Mutating an antibody against PqqD

The target is pyrroloquinoline quinone biosynthesis peptide chaperone PqqD, from Pseudomonadota.

Target sequence: MDNESSAPDQPTLHRAFHVNSHYRLQWEEAQQCHVLLYPEGMVRLSATATEILQRCLEPVTLSALVTRLCAAFADAPADVIAQDVEEFVADALQQGWLVDAG

Starting antibody, with VH and VL each numbered sequentially: VH: QVQLVQSGGGVVQPRRSLRLSCAASGFTFSNLAMHWVRQAPGKGLEWVAVIGHDGSKKYYADSVKGRFTVSRDNSKNTLYLQMNSLRAEDTSVYYCAREFEIIDYNTNTENFLATWGQGTLVTVSS VL: QPVLTQPPSASGSPGQRVTISCSGSSSIFDGSGVNWYQQLPGTAPKLLIYSYSNRPSGVPDRFSGSKSGTSASLAISGLQSEDEAVYYCAAKESSGEYIRVFGGGTKLTVL

Predicted starting complex, target first:
């Protein structure tokens, strides 16, 4: 009897993403906040968006990102952090601020 | 580098026509509204026209409405101003200008004229 | 026919501080704010200040802007001879995102 006929699947591959190189994440003194700067303009970032994007400068998966943010903000409910990060990442991918690492 | 390079100016007689061009580079031209602003000799700046990013919205100053047409060709990254029925009071340096946008995440967008072309002189004289 | 009103001229000596005013109706000042442009002789306008008080990268910090009610101000501290130019305020018309209005300009003379 072969349990190995359904041998454990390979780990589910999580797609990684990172900040699109079209944008530059930087502090903007005139705005008193971080921005994503690009040739057509800038995107002003909240403190929360900045914390997320700073951790996406190198390729990262959604699960790793959520884990890191939960560790950094231990006083906040983990399910709230996860939902906010997932929502932000989905929007940022749609806007082209984040791109798949391929 | 963001750059707007203008052409098409000159001396024309009243009631004739002239077309100005403004070639854009260094940014995604099709994402932004574009403007024309003019300046008569010794006078201040006068806003002339705007065209939305896709060309579907156009607005004009009352002084040029019905005579001037703004247009754009997004495949050539070029903005145009067709000036018909020219009058002596249309004599000006004409500037193209592009918007720079500030997007406040999840809320407001601000726009202002940041980059200007070098200007093109149009002289209307008999 | 929105109007932005500026004094036609201003003057100051090197090292002094000069303030240029820009006033208008509430319909103009309800919008996204007032921008300031510098036009040196024979050149295109250059953005100095946007949204009343924000200074783009590369503009010296001796240029500053402020708002009070339906009035905006451009201040130039540590005045230099190269600041001699015409200064324009500009805004959006409050009912439209596309239409722009310019002030008449203020010719600054450095004595």
């Amino acid at each position: 009897m072969d349990n190995e006929s359904s041998a454990p699947d390979q780990p589910t591959l999580h797609r990684a993403f990172h900040v699109n190189s079209h944008y530059r994440l930087q502090w903007e003194e005139a705005q008193q906040c971080h921005v994503l700067l690009y040739p057509e303009g800038m995107v002003r970032l909240s403190a929360t968006a900045t914390e997320i994007l700073q951790r996406c400068l190198e390729p990262v998966t959604l699960s790793a990102l959520v884990t890191r943010l939960c560790a950094a903000f231990a006083d906040a409910p983990a399910d709230v952090i996860a939902q906010d990060v997932e929502e932000f990442v989905a929007d940022a991918l749609q806007q082209g601020w984040l791109v798949d690492a391929g | 580098q963001v750059q707007l390079v203008q052409s098409g100016g000159g001396v024309v007689q009243p009631r004739r026509s002239l077309r100005l061009s403004c070639a854009a580079s260094g940014f995604t031209f099709s994402n932004l509204a574009m403007h024309w602003v003019r300046q008569a000799p010794g006078k201040g700046l006068e806003w002339v026209a705007v065209i939305g990013h896709d060309g579907s919205k156009k607005y004009y100053a009352d002084s040029v409405k019905g005579r001037f047409t703004v247009s754009r060709d997004n495949s050539k990254n070029t903005l145009y101003l067709q000036m018909n029925s020219l009058r002596a009071e249309d004599t000006s340096v004409y500037y193209c200008a592009r918007e720079f946008e500030i997007i406040d995440y999840n809320t407001n967008t601000e726009n202002f004229l940041a980059t200007w072309g070098q200007g093109t002189l149009v002289t209307v004289s008999s | 026919q929105p109007v932005l009103t500026q004094p036609p001229s201003a003057s100051g000596s090197p090292g002094q501080r000069v303030t240029i005013s820009c006033s208008g109706s509430s319909s103009i000042f309800d919008g996204s704010g007032v921008n300031w442009y510098q036009q040196l002789p024979g050149t295109a306008p250059k953005l100095l200040i946007y949204s009343y008080s924000n200074r783009p990268s590369g503009v010296p910090d001796r240029f500053s802007g402020s708002k009070s009610g339906t009035s905006a101000s451009l201040a130039i501290s540590g005045l230099q001879s190269e600041d001699e130019a015409v200064y324009y305020c500009a805004a959006k018309e409050s009912s439209g995102e596309y239409i722009r209005v310019f002030g008449g300009g203020t010719k600054l003379t450095v004595l």

All structures here are computer models, and the binding outcomes are predicted from them rather than measured.

1. What happens when VH leucine 32 and glutamate 101 both become tyrosine? The mutant ranks far lower than the start. Originally, VH Leu32 rests against target Glu40, while VH Glu101 hydrogen-bonds to target Tyr38 and pairs its backbone with target Glu40 and Met42. The rings may crowd this patch, but the mutant cannot be placed reliably.

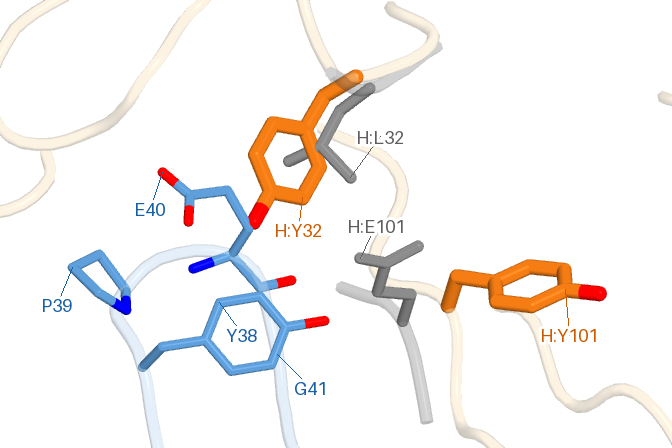
VH leucine 32 and glutamate 101 to tyrosine are overlaid on the earlier pose, with old side chains gray, new ones orange and target Tyr38, Pro39, Glu40 and Gly41 blue. In every panel, a dashed line is a polar contact in that particular model; the description keeps to bonds found in a majority of the models.

2. What about shortening VH glutamate 101 to aspartate and isoleucine 102 to valine? This is predicted to weaken binding. VH Ile102 lies against target Met42 and Arg44, and shorter side chains might fall short of these and of target Tyr38, though the new pose is uncertain.

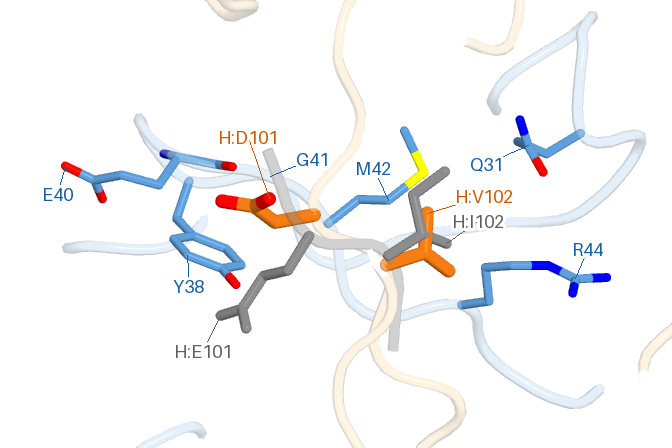
VH glutamate 101 to aspartate and isoleucine 102 to valine appear near target Tyr38, Met42 and Arg44.

3. How does changing VH leucine 32 and glutamate 101 to lysine fare? It ranks lower. Positive charge might seem suited to target Glu40, but it costs the carboxylate that bonds to target Tyr38. No dependable pose shows what the lysines do.

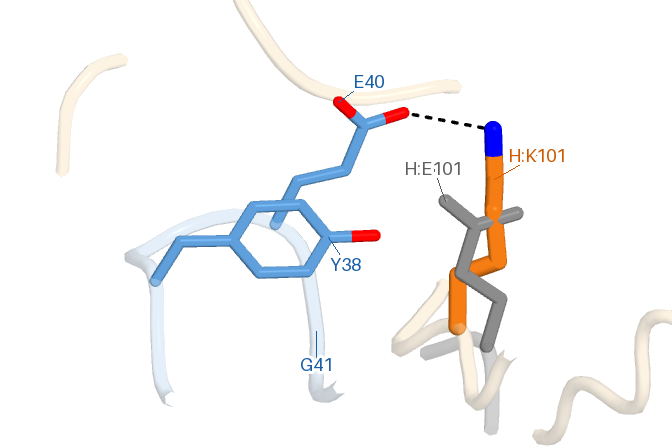
VH glutamate 101 to lysine is shown beside target Tyr38, Glu40 and Gly41.

4. What follows from VH asparagine 106 to glutamate with VL asparagine 54 to serine? The pair is expected to enhance affinity, and both mutations are kept. VH Asn106 only grazes target Asp91, and the glutamate finds no lasting partner. VL residue 54 brushes target Ala30 and Gln31 either way, so the contacts leave the gain unexplained.

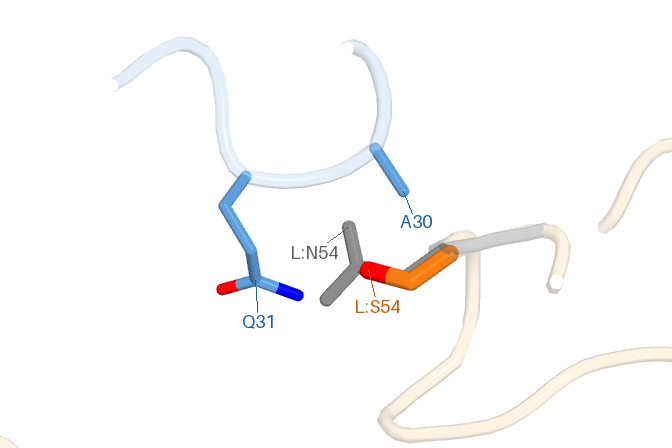
VL asparagine 54 to serine is shown near target Ala30 and Gln31.

5. What if VH leucine 32 to isoleucine, VH asparagine 108 to glycine and VL proline 56 to alanine come together? The mutant ranks far higher and becomes the best design so far. VH residue 32 still touches target Glu40, while the other two sites have no stable target contact before or after. VH Asn31 now meets target Glu40, with which VH Thr28 loses a hydrogen bond. VH Tyr105 settles against target Val43 and switches its hydrogen bond from target Asp91 to Gln95. The loops may seat better, but no single mutation can be credited.

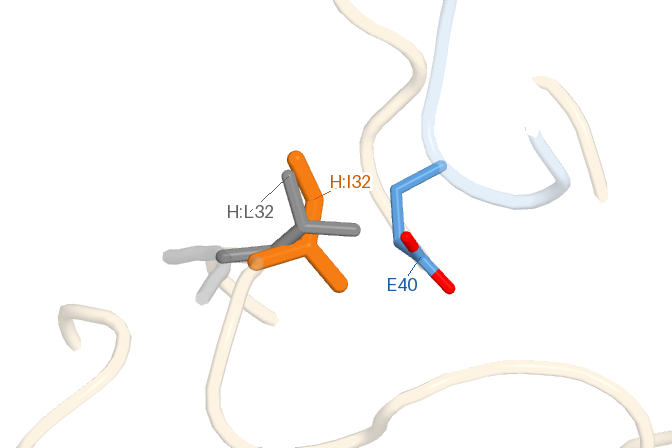
VH leucine 32 to isoleucine appears beside target Glu40.

6. What comes of VH phenylalanine 100 to leucine, glutamate 101 to asparagine and aspartate 104 to glutamate? Binding is predicted to weaken sharply. VH Phe100 covers target Glu40, Gly41 and Met42, and VH Asp104 forms a salt bridge with target Arg44. These contacts and the bond to target Tyr38 could all suffer, but the new pose is too uncertain to tell.

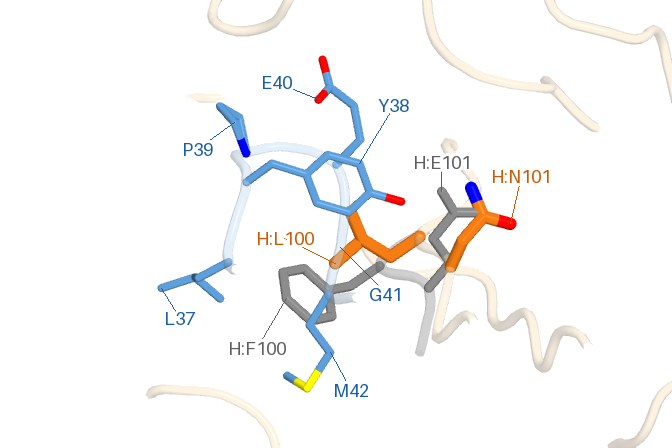
VH phenylalanine 100 to leucine and glutamate 101 to asparagine are drawn with target Leu37 through Met42.

7. And VH glutamate 101 to proline alone? It ranks far lower. Proline touches target Gly41 and keeps the backbone bond to target Met42, but loses target Tyr38 and the backbone bond to target Glu40. Lacking both a carboxylate and a backbone NH probably costs more than new contacts elsewhere repay.

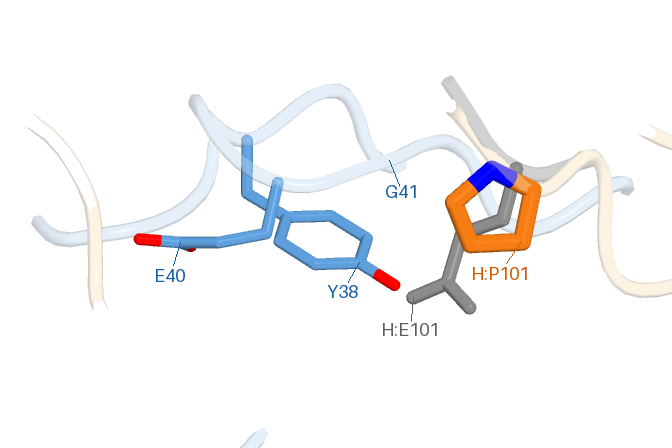
VH glutamate 101 to proline is shown with target Tyr38, Glu40 and Gly41.

8. How do VH threonine 28 to histidine and isoleucine 103 to leucine compare? They are expected to reduce affinity. The histidine adds packing against target His22 and Glu40, and the leucine preserves contact with target Val43 and backbone bonds to target Met42 and Arg44. However, VH Asn31 and Ile32 leave target Glu40, and VH Tyr105 leaves target Val43, suggesting a poorer fit nearby.

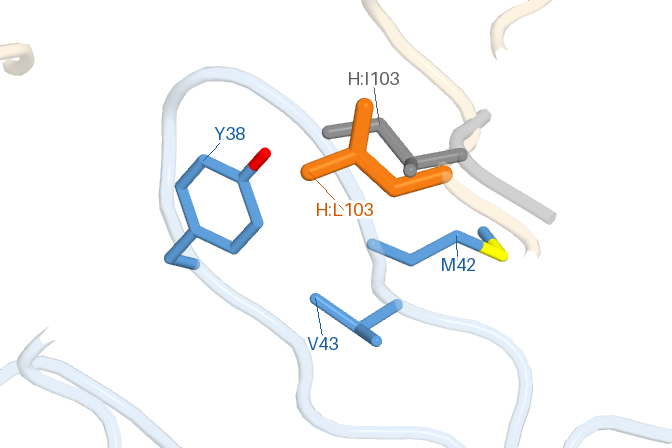
VH isoleucine 103 to leucine appears among target Tyr38, Met42 and Val43.

9. What about VH isoleucine 103 to methionine with VL tyrosine 50 to proline? The mutant ranks far lower. Proline lacks the hydroxyl with which VL Tyr50 can bond to target Gln31, and flexible methionine may fit target Val43 less snugly. Without a trustworthy pose, both ideas remain guesses.

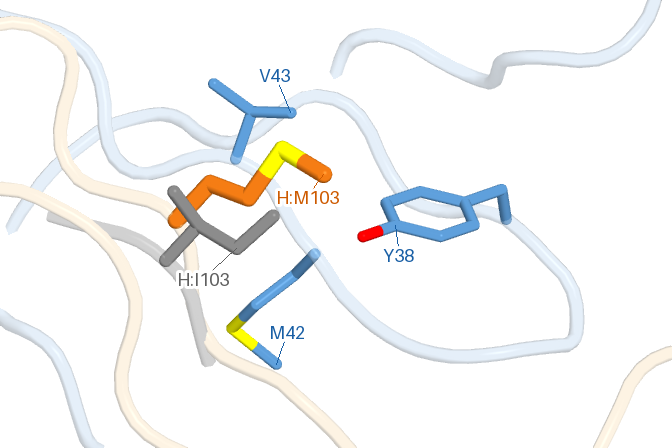
VH isoleucine 103 to methionine is drawn beside target Tyr38, Met42 and Val43.

10. What does VH isoleucine 103 to threonine do alone? It is predicted to weaken binding. The backbone bonds and contact with target Val43 survive, but VH Glu101 stops packing against target Tyr38, and VH Tyr105 loses target Val43 and Gln95. Threonine branches like isoleucine but is smaller and polar, so nonpolar bulk here probably supports the neighbors.

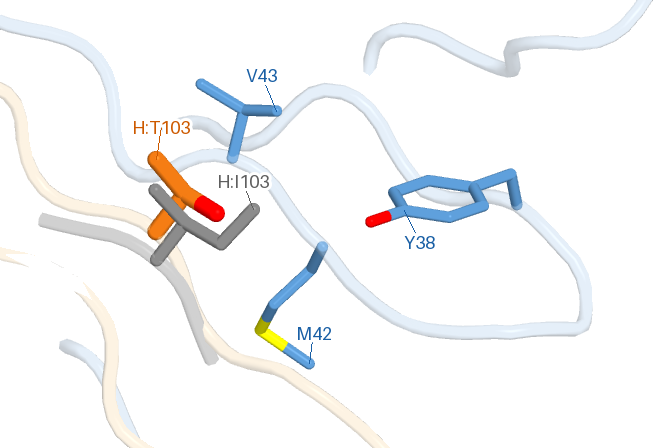
VH isoleucine 103 to threonine is shown near target Tyr38, Met42 and Val43.

11. What if VH threonine 28 and glutamate 101 become aspartate, and VH isoleucine 103 becomes leucine? This is expected to reduce affinity greatly. The backbone bonds persist and VH Asp28 leans on target Glu40, but VH Asp101 no longer reaches target Tyr38. VH Asn31 and Tyr105 also lose packing. Shorter reach and neighboring negative charges may both contribute.

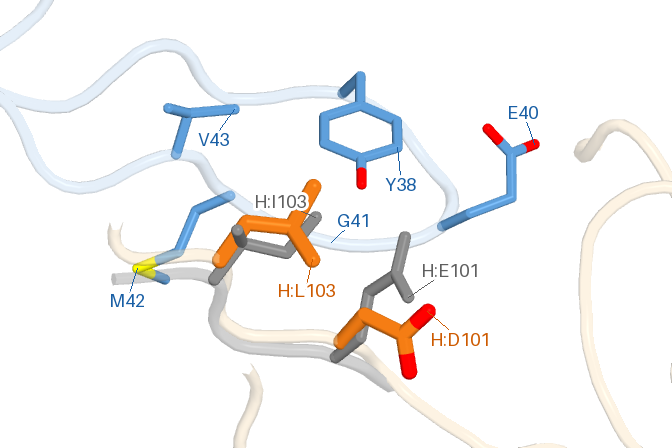
VH glutamate 101 to aspartate and isoleucine 103 to leucine appear with target Tyr38, Glu40, Met42 and Val43.

12. How does VH arginine 98 to serine fare? It is predicted to strengthen binding and is carried forward. At the base of the third VH binding loop, the arginine hydrogen-bonds to the backbone of target Pro39. Serine makes no lasting target contact, but VH Asn31 gains a hydrogen bond to target Glu40. Perhaps the smaller residue lets the neighboring loop settle.

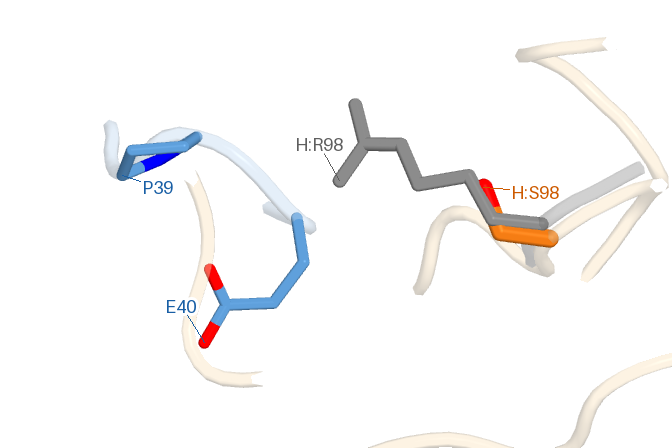
VH arginine 98 to serine is shown beside target Pro39 and Glu40.

13. What about VH isoleucine 102 to tryptophan? It ranks far lower than the best design so far. The ring keeps isoleucine's contacts with target Gln31, Met42 and Arg44 and adds target Val35. Hydrogen bonds from VH Asn31 to target Glu40 and VL Tyr50 to target Gln31 give way to ones from VH Thr28 and VL Ser54. The extra bulk may shift the interface unfavorably.

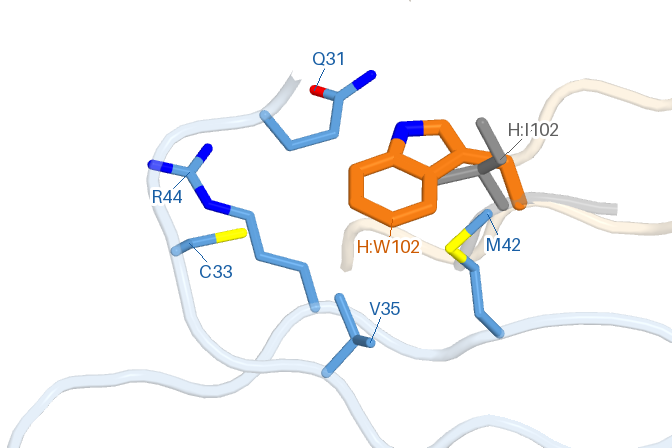
VH isoleucine 102 to tryptophan is drawn with target Gln31, Val35, Met42 and Arg44.

14. What follows from VH isoleucine 103 to phenylalanine, VH tyrosine 105 to serine and VL serine 54 to alanine? Predicted binding weakens. VH residue 103 trades target Val43 for Trp97, while VH Ser105 loses the tyrosine's hold on both. That lost cover plausibly matters more than the faint contact VL residue 54 gives up with target Gln31.

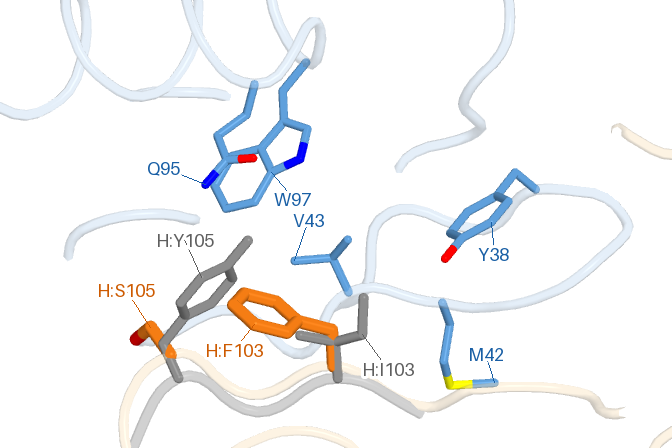
VH isoleucine 103 to phenylalanine and tyrosine 105 to serine appear near target Val43 and Trp97.

15. How about VH isoleucine 102 to methionine with aspartate 104 to glutamine? The pair is expected to reduce affinity substantially. Methionine keeps target Met42 and Arg44 but loses target Gln31. Neutral glutamine replaces the salt bridge to target Arg44 with a hydrogen bond, probably a poorer match for that positive charge. Either mutation could be responsible.

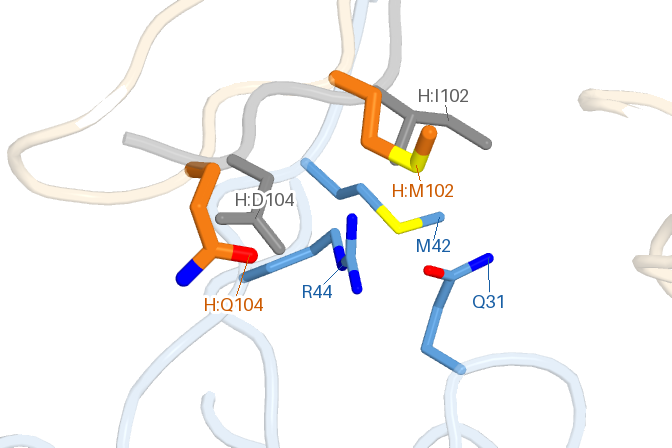
VH isoleucine 102 to methionine and aspartate 104 to glutamine are shown with target Gln31, Met42 and Arg44.

16. What happens with VH isoleucine 103 to serine and tyrosine 105 to lysine? The mutant ranks lower. Serine adds a hydrogen bond to the backbone of target Met42 but loses target Val43, and lysine gives up the tyrosine's contacts with target Val43 and Trp97. VH Glu101 also stops packing against target Tyr38. Polar replacements seem ill suited to this nonpolar patch.

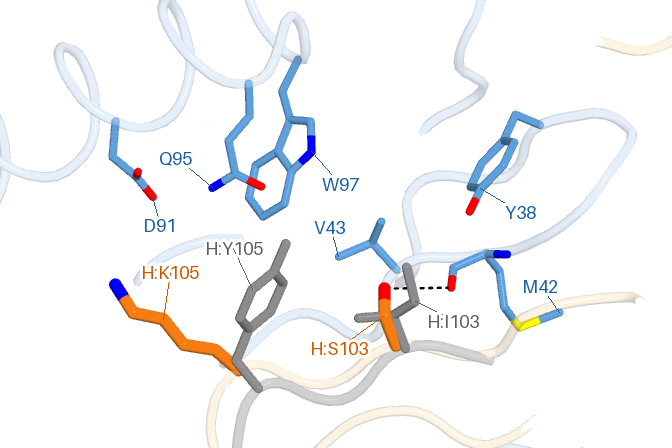
VH isoleucine 103 to serine and tyrosine 105 to lysine are drawn near target Met42, Val43 and Trp97.

The best design overall is mutant 12, which ranks far higher than the start. It carries VH Ile32, Ser98, Glu106 and Gly108, with VL Ser54 and Ala56.

Final sequence: VH: QVQLVQSGGGVVQPRRSLRLSCAASGFTFSNIAMHWVRQAPGKGLEWVAVIGHDGSKKYYADSVKGRFTVSRDNSKNTLYLQMNSLRAEDTSVYYCASEFEIIDYETGTENFLATWGQGTLVTVSS VL: QPVLTQPPSASGSPGQRVTISCSGSSSIFDGSGVNWYQQLPGTAPKLLIYSYSSRASGVPDRFSGSKSGTSASLAISGLQSEDEAVYYCAAKESSGEYIRVFGGGTKLTVL

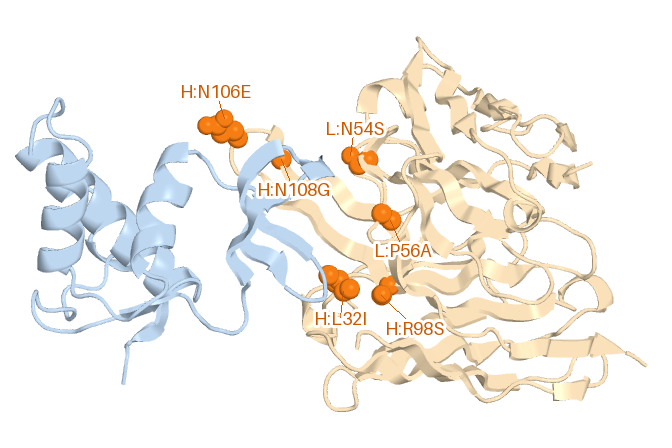
The final complex shows the target in pale blue, the antibody in pale orange and the mutated side chains as orange spheres.

The predictions favor a VH loop whose backbone at positions 101 and 103 pairs with target Glu40, Met42 and Arg44. Along it, they favor aromatic VH Phe100 over target Gly41, VH Glu101 long enough to reach target Tyr38, and acidic VH Asp104 facing target Arg44. Medium-sized nonpolar isoleucines suit VH positions 102 and 103, and the ring of VH Tyr105 covers target Val43 and Trp97. Around this core, VH Phe27, Thr28, Asn31 and Ile32 surround target Glu40, and VL Tyr50 bonds to target Gln31.

Within the core, only VH positions 101 to 103 are tested singly, so the other preferences are less certain. The models argue against proline at VH 101, tryptophan's bulk at VH 102 and small polar residues at VH 103. The predicted gains all come from mutations outside VH positions 100 to 105.